User: What surface does this antibody Fv cover on its target, a DUF5659 domain-containing protein from Hymenobacter?

The target, possibly a single domain of that protein: MSAFYQPTAELLLALGFTRFASPPRQARFSRPSACGLETIVLYDDGELTLLENVDSQLLYSFQGRLASEAEFRVLLRQVNWAAEG

The starting binder: VH: DVQLQESGPSLVKPSQTLSLTCSVTGDSISGKFWSWIRKFPGNRLEYMGYVYDEETTFYNPSLKSRISITRDTSKNQYYLDLNSVTTEDTATYYCANSSLEYWGQGTLVTVSA VL: DIVLTQSPATLSVTPGNSVSLSCRASQSVDFFLHWYQQKSHESPRLLIKYIAIRQSGIPSRFSGSGSGTDFTLSINSVETEDFGMYFCQQGLNDHLTFGGGTKLEIK

This is the structural model for those sequences.
Amino acid sequence: MSAFYQPTAELLLALGFTRFASPPRQARFSRPSACGLETIVLYDDGELTLLENVDSQLLYSFQGRLASEAEFRVLLRQVNWAAEG
Amino acid sequence: DVQLQESGPSLVKPSQTLSLTCSVTGDSISGKFWSWIRKFPGNRLEYMGYVYDEETTFYNPSLKSRISITRDTSKNQYYLDLNSVTTEDTATYYCANSSLEYWGQGTLVTVSA
Amino acid sequence: DIVLTQSPATLSVTPGNSVSLSCRASQSVDFFLHWYQQKSHESPRLLIKYIAIRQSGIPSRFSGSGSGTDFTLSINSVETEDFGMYFCQQGLNDHLTFGGGTKLEIK
Repeated sequence: MSAFYQPTAELLLALGFTRFASPPRQARFSRPSACGLETIVLYDDGELTLLENVDSQLLYSFQGRLASEAEFRVLLRQVNWAAEG
Repeated sequence: DVQLQESGPSLVKPSQTLSLTCSVTGDSISGKFWSWIRKFPGNRLEYMGYVYDEETTFYNPSLKSRISITRDTSKNQYYLDLNSVTTEDTATYYCANSSLEYWGQGTLVTVSA
Repeated sequence: DIVLTQSPATLSVTPGNSVSLSCRASQSVDFFLHWYQQKSHESPRLLIKYIAIRQSGIPSRFSGSGSGTDFTLSINSVETEDFGMYFCQQGLNDHLTFGGGTKLEIK
């Protein structure tokens, strides 16, 4: 049982992410952004990694655990703002 | 934080089965993936595999006919069994979580006649 | 197997100087490339995930770069506590592999 929030695959697909190949201990999702590629990696211990890369340059990253969907949506707004600006 | 500790014999004879236990504290092992890694003399690291449950495991193909990784959720432990060992299996064995962020201290197992 | 080749095997450096450690993959590992430090009598310590993300508690003198098949760990102004083994590790699929390591030692 995890004490931390992770988004479901259903939610990520609804947000425009596409699942791609991963080992079973992870779930990996990506979507295009205005300037690059957003990637989310979900781990079985509740950790979430979010990356924004442009031509192999890391533009934004988050690594940690979230308490709620509200926190996740805040995170996505921060990344979307960076991608749109 | 998760803590892992290996235990088991430090000396095993060739052709026997090497059996190790990883005791996990600070988290439940249920619903998560747990790994074994070994380091040979000369500093070469080898990922051995993981267990999630009785139906979901991964074993390094080089070890597949000899390796079994199992768990006991009631004891919060998981196990490595490596059959038919030779001196080439002498190594320090580590247990670790799925992301390889938390490692045990390692246990040296020597295979010697 | 995805083979990770690290070079040099041994790197002798005077503290205060900067160094770069190379890791080359036999095929693309995308951004699933991580770096570990292992000092004598210790377990491996995760330094950097996903090419460039320093883990909590890792000094800013450590940085990672690269893409696809060619990766570099850089240490600015090496300190005496930095000596030891450094390994790259790819996590593209379930068959995780490690590089052969670079030993960082005092010159």

Advisor: It covers a sheet face bearing V41, Y43, T49 and L51, along with an edge containing P24, R25 and R28 and an acidic turn at D44 and D45. All structures and binding effects here are predicted, not measured. H: and L: mark the binder's heavy and light chains, target residues have no prefix, and numbering runs sequentially along each chain.

User: Is complex formation favoured or disfavoured by H:F33W?

Advisor: Disfavoured, in the prediction. H:F33, in CDR-H1, rests against P24, R25 and D44 and makes a backbone hydrogen bond to D44. Tryptophan yields no reliable pose, perhaps because its larger ring fits poorly. The starting design remains the running best.

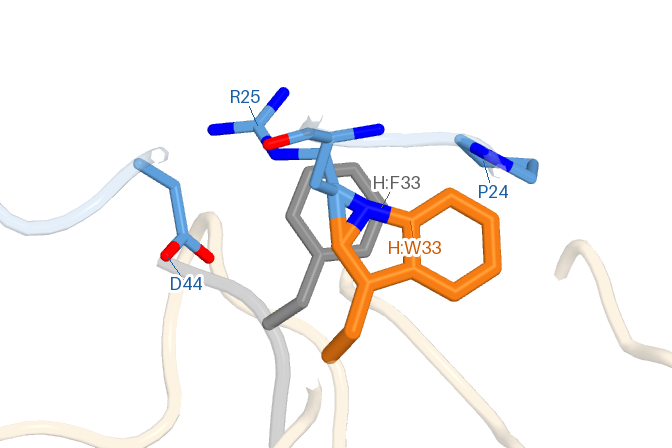
H:F33W beside P24, R25 and D44, with the old side chain gray, the new one orange and target residues blue. Each close-up shows one of several predicted models, with close polar atoms joined by dashes; a bond that most other predictions lack is treated as absent in the text.

User: Is H:F33D with L:G91I something I'd regret ordering?

Advisor: Probably; predicted binding gets worse, and the pose is uncertain. Aspartate trades the ring for a negative charge near D44. Isoleucine may crowd CDR-L3, where the L:G91 backbone hydrogen-bonds to R28. Either could be responsible.

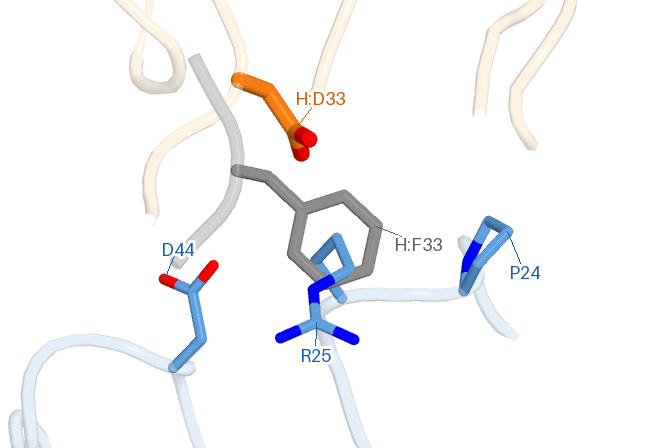
H:F33D with P24, R25 and D44.

User: Would H:K32R with L:L92I be a step backward?

Advisor: No, a predicted step forward. In CDR-H1, lysine touches D44 and D45, while arginine keeps the positive charge but touches only D45. In CDR-L3, isoleucine preserves leucine's backbone hydrogen bond to R28. These contacts don't explain the gain, and neither mutation can be credited alone. Both enter the running best.

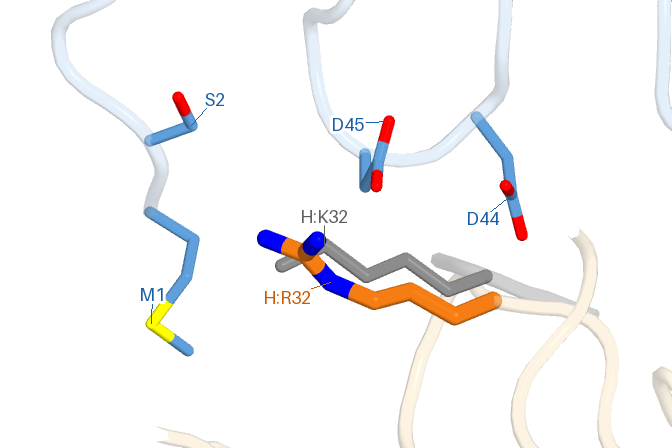
H:K32R with M1, S2, D44 and D45.

User: Do H:S28G and L:F32V together favour the complex?

Advisor: They are predicted to disfavour it strongly. H:S28 has no steady target contact, though glycine could loosen CDR-H1. L:F32, in CDR-L1, lies against F20 and R28, which valine may be too short to reach. No dependable pose emerges to check either idea.

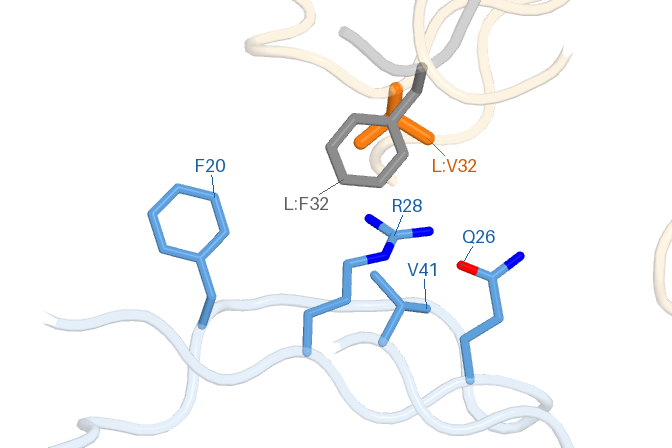
L:F32V with F20, Q26, R28 and V41.

User: Would I regret ordering H:F33Y with H:S98Q?

Advisor: Probably; computed binding is far worse, with no trustworthy pose. Tyrosine adds a hydroxyl to the ring beside P24 and R25. In CDR-H3, H:S98 hydrogen-bonds to D44 and, through its backbone, to R25. The longer glutamine might disrupt that arrangement, but the two effects can't be separated.

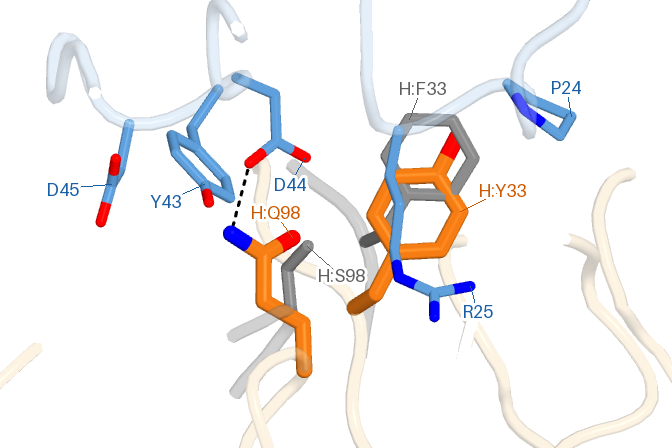
H:F33Y and H:S98Q with P24, R25, Y43, D44 and D45.

User: Would H:F33L alone set the binder back?

Advisor: Yes, predicted binding worsens sharply. The model can't place this variant with confidence. Leucine is hydrophobic but lacks a flat face to lay against P24 and R25, so shape seems to matter here.

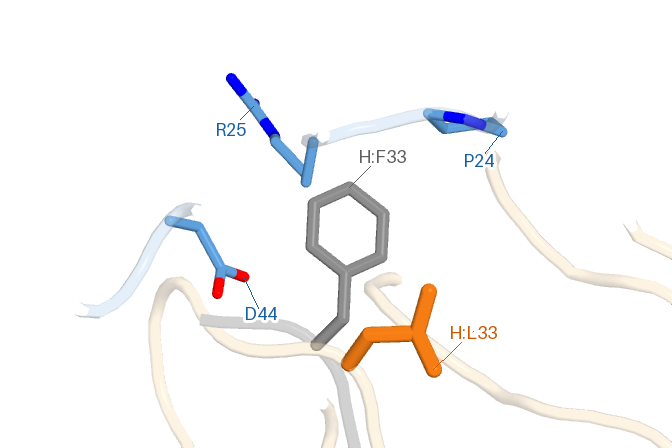
H:F33L with P24, R25 and D44.

User: Is the complex favoured or disfavoured by H:F33M?

Advisor: Heavily disfavoured, by the model, and again the pose is unresolved. Methionine's flexible chain apparently can't replace the ring against P24, R25 and D44. Taken with tryptophan and leucine, this suggests the site suits phenylalanine's particular size and shape.

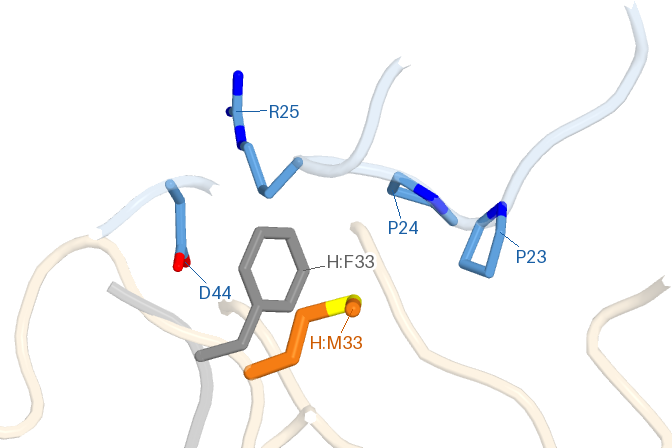
H:F33M with P23, P24, R25 and D44.

User: Is H:F33L with L:F32W an order I'd regret?

Advisor: Probably; expected binding is much worse, and no convincing pose forms. Tryptophan enlarges the ring that meets F20 and R28. However, H:F33L already does badly alone, so this shows only that L:F32W doesn't rescue it.

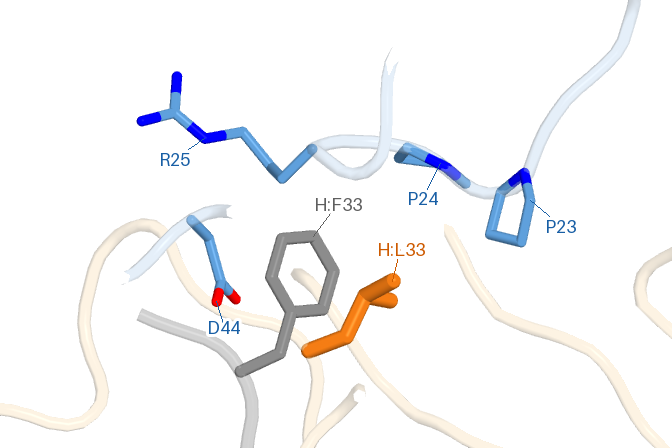
H:F33L with P23, P24, R25 and D44.

User: Would L:I92S be a step backward?

Advisor: Yes, a large one in the prediction, leaving the pose in doubt. L:I92 bonds to R28 through its backbone, which serine could also do, so the contact doesn't explain the loss. Leucine and isoleucine both support that bond, so hydrophobic bulk may help hold the loop in position.

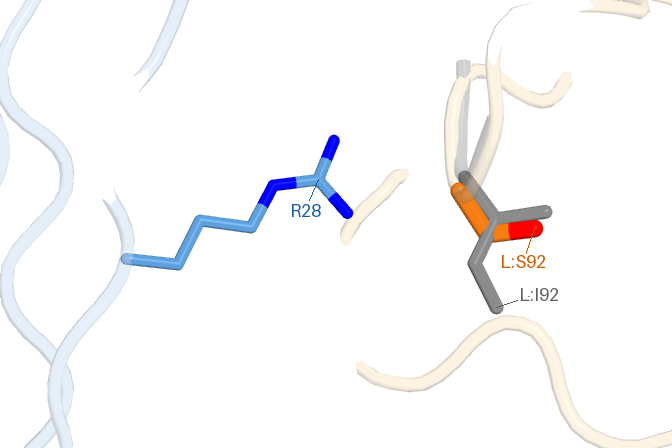
L:I92S with R28.

User: Does L:I53T favour or disfavour the complex?

Advisor: It strongly disfavours the modelled complex. L:I53, in CDR-L2, sits against L51 and S61. Threonine is similarly branched but smaller and polar, plausibly a poorer partner for L51. Its own contacts are unknown because the pose is unreliable.

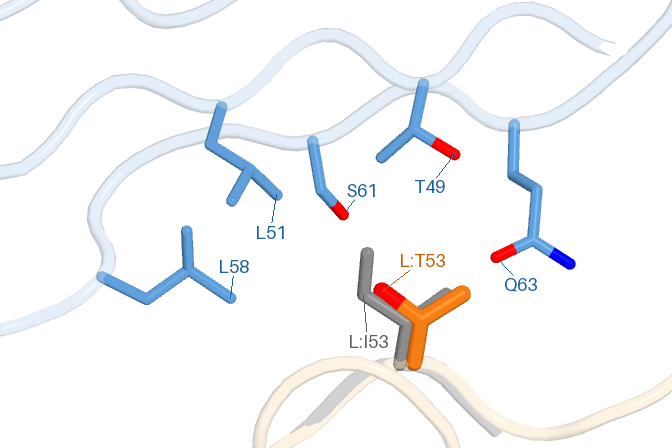
L:I53T laid onto the earlier design's pose, with T49, L51, L58, S61 and Q63.

User: Would I regret ordering H:R32S with L:F32Y?

Advisor: Probably; predicted binding falls steeply, without a credible pose. Serine removes the long, positive side chain beside D45, while tyrosine adds a hydroxyl near F20 and R28. Lost electrostatic attraction, an awkward hydroxyl or both could be the cause.

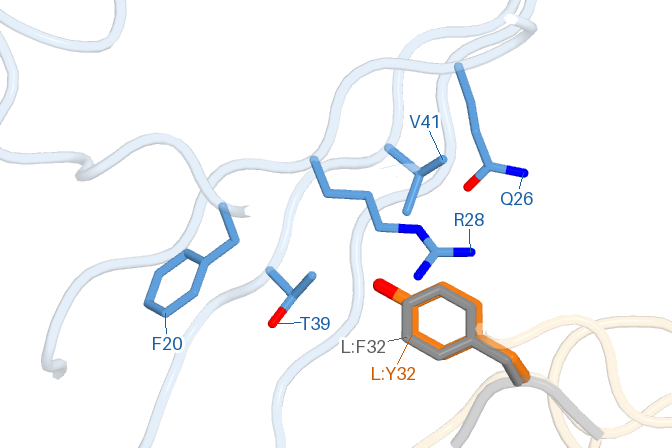
L:F32Y with F20, Q26, R28, T39 and V41.

User: Would H:D27T with L:Y50Q move the binder backward?

Advisor: No, forward, according to the prediction. H:D27, in CDR-H1, only grazes M1, and threonine makes no steady contact. L:Y50, in CDR-L2, covers V41, Y43, T49 and L51 and hydrogen-bonds to Y43. Glutamine gives up much of that coverage, but touches T49 and hydrogen-bonds to both T49 and Y43.

Nearby, L:F32 gains contact with V41, L:K49 with Y43, and L:I53 with T49. H:S98 loses its hydrogen bond to D44, and L:K49 its contact with Q63. The amide may suit those target hydroxyls while letting its neighbours settle closer, though H:D27T could also contribute. Both mutations join the running best.

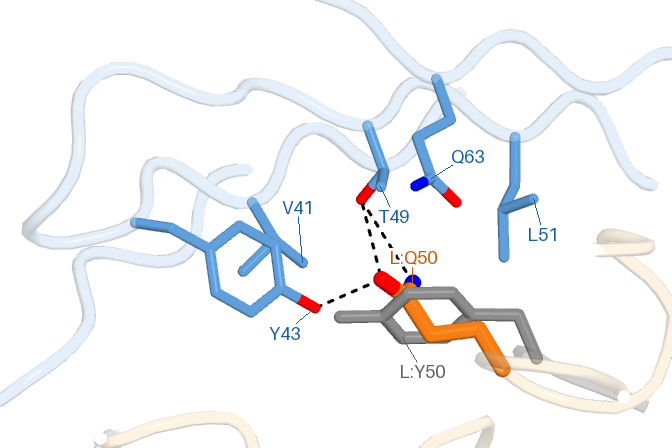
L:Y50Q with V41, Y43, T49, L51 and Q63.

User: Is complex formation favoured by H:E101D with L:K49L?

Advisor: No, the prediction is far worse, and the pose is uncertain. H:E101, in CDR-H3, lies near the like charges of D45 and E47, and aspartate keeps that charge. The framework residue L:K49 touches Y43 and forms a salt bridge with E47, which leucine cannot make. That loss is a plausible cause, though it isn't tested alone.

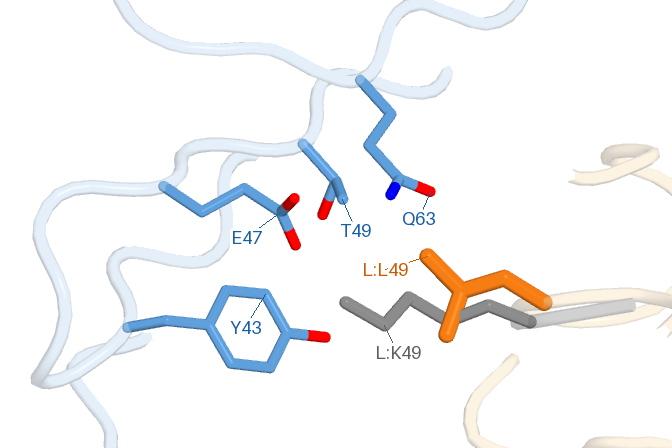
L:K49L laid onto the earlier design's pose, with Y43, E47, T49 and Q63.

User: Are L:N93S and L:L96F a pair I'd regret ordering?

Advisor: Probably; modelled binding gets worse. In CDR-L3, L:N93 has a backbone hydrogen bond to R25, whereas serine only brushes P23 and R25. Phenylalanine presses against R25 where leucine hardly reaches it, and H:Y47 and the L:D94 backbone gain hydrogen bonds to R25. With both gains and losses, the contacts don't clearly explain the decline.

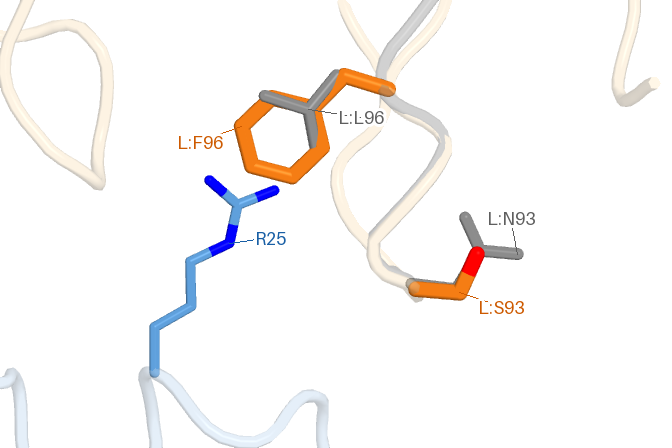
L:N93S and L:L96F with R25.

User: Would H:R32Y with H:F33D be a step backward?

Advisor: Yes, predicted binding worsens greatly, and no firm pose is found. The pair removes the positive charge by D45 and replaces the ring against P24, R25 and D44 with an acid. A more negative loop probably suits this acidic turn poorly, but each mutation's share is unknown.

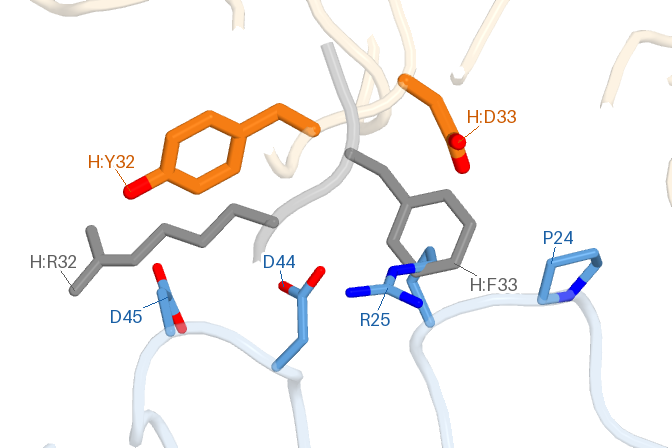
H:F33D and H:R32Y with P24, R25, D44 and D45.

User: Is the complex favoured or disfavoured by H:R32W?

Advisor: Strongly disfavoured in the calculation, with the pose left unclear. A bulky, neutral ring replaces the arginine touching D45. The serine and tyrosine variants also fare badly, although with other mutations present, which fits a preference for a flexible, positive side chain.

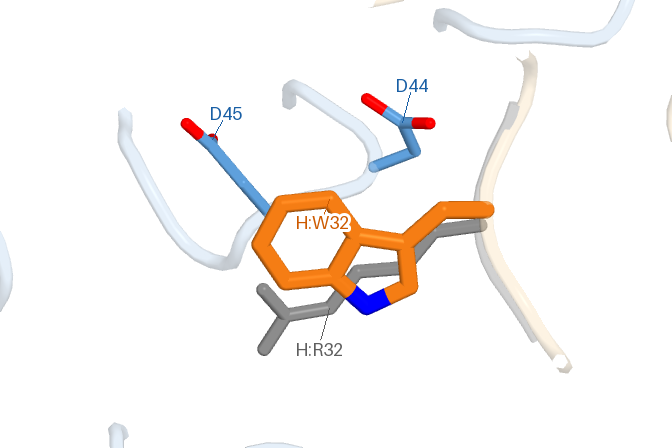
H:R32W with D44 and D45.

User: Is L:A52W something I'd regret ordering?

Advisor: No, it greatly improves predicted binding. Alanine, in CDR-L2, scarcely reaches L58, while tryptophan lies against L51, N53, S56 and L58. The framework residue L:S67 also gains contact with S56, and L:I53 loses S61. The broad ring probably buries a partly hydrophobic patch that alanine leaves open. This becomes the running best.

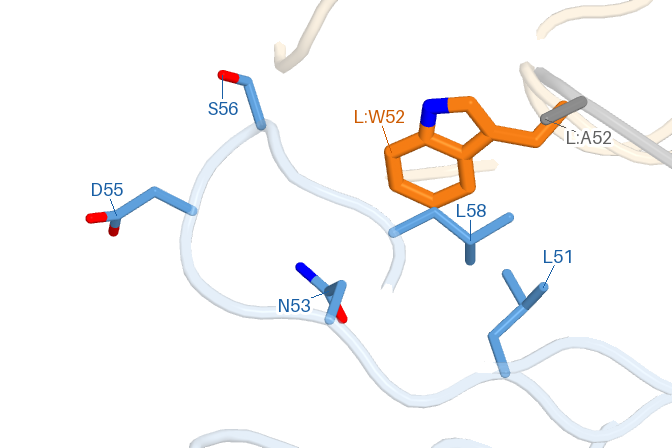
L:A52W with L51, N53, D55, S56 and L58.

User: Which design is best overall?

Advisor: The one carrying H:D27T, H:K32R, L:Y50Q, L:A52W and L:L92I. It is predicted to bind far better than the start, with a confidently modelled interface.

Its sequence: VH: DVQLQESGPSLVKPSQTLSLTCSVTGTSISGRFWSWIRKFPGNRLEYMGYVYDEETTFYNPSLKSRISITRDTSKNQYYLDLNSVTTEDTATYYCANSSLEYWGQGTLVTVSA VL: DIVLTQSPATLSVTPGNSVSLSCRASQSVDFFLHWYQQKSHESPRLLIKQIWIRQSGIPSRFSGSGSGTDFTLSINSVETEDFGMYFCQQGINDHLTFGGGTKLEIK

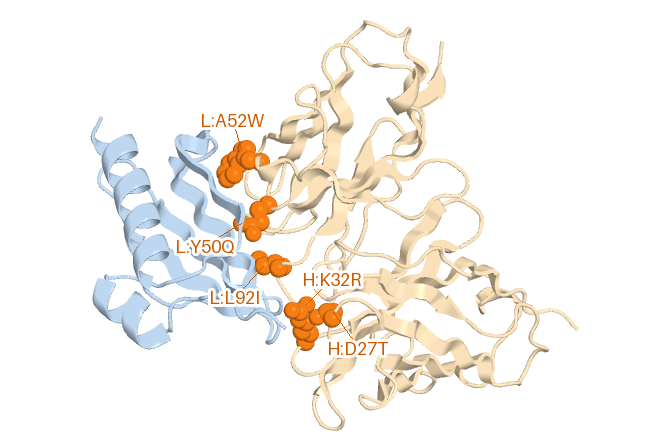
The whole final complex, with the target pale blue, the binder pale orange and the side chains that differ from the start as orange spheres.

User: What does this target want from a binder?

Advisor: On the sheet and adjoining loop, the predictions favour a broad aromatic at L:52 over L51 and L58, with hydrophobic isoleucine at L:53. They favour phenylalanine at H:33 against P24, R25 and D44, and a long, positive side chain at H:32 beside D45. CDR-L3 holds R25 and R28 through backbone hydrogen bonds and an L:D94 salt bridge to R25, and seems to need hydrophobic bulk at L:92.

With less certainty, since these positions change only in pairs, they favour glutamine at L:50 for Y43 and T49, lysine at L:49 for E47, and phenylalanine at L:32 against F20, R28 and V41. They argue against replacing H:F33, removing the positive charges facing the target's acids, or putting small polar residues at L:53 and L:92.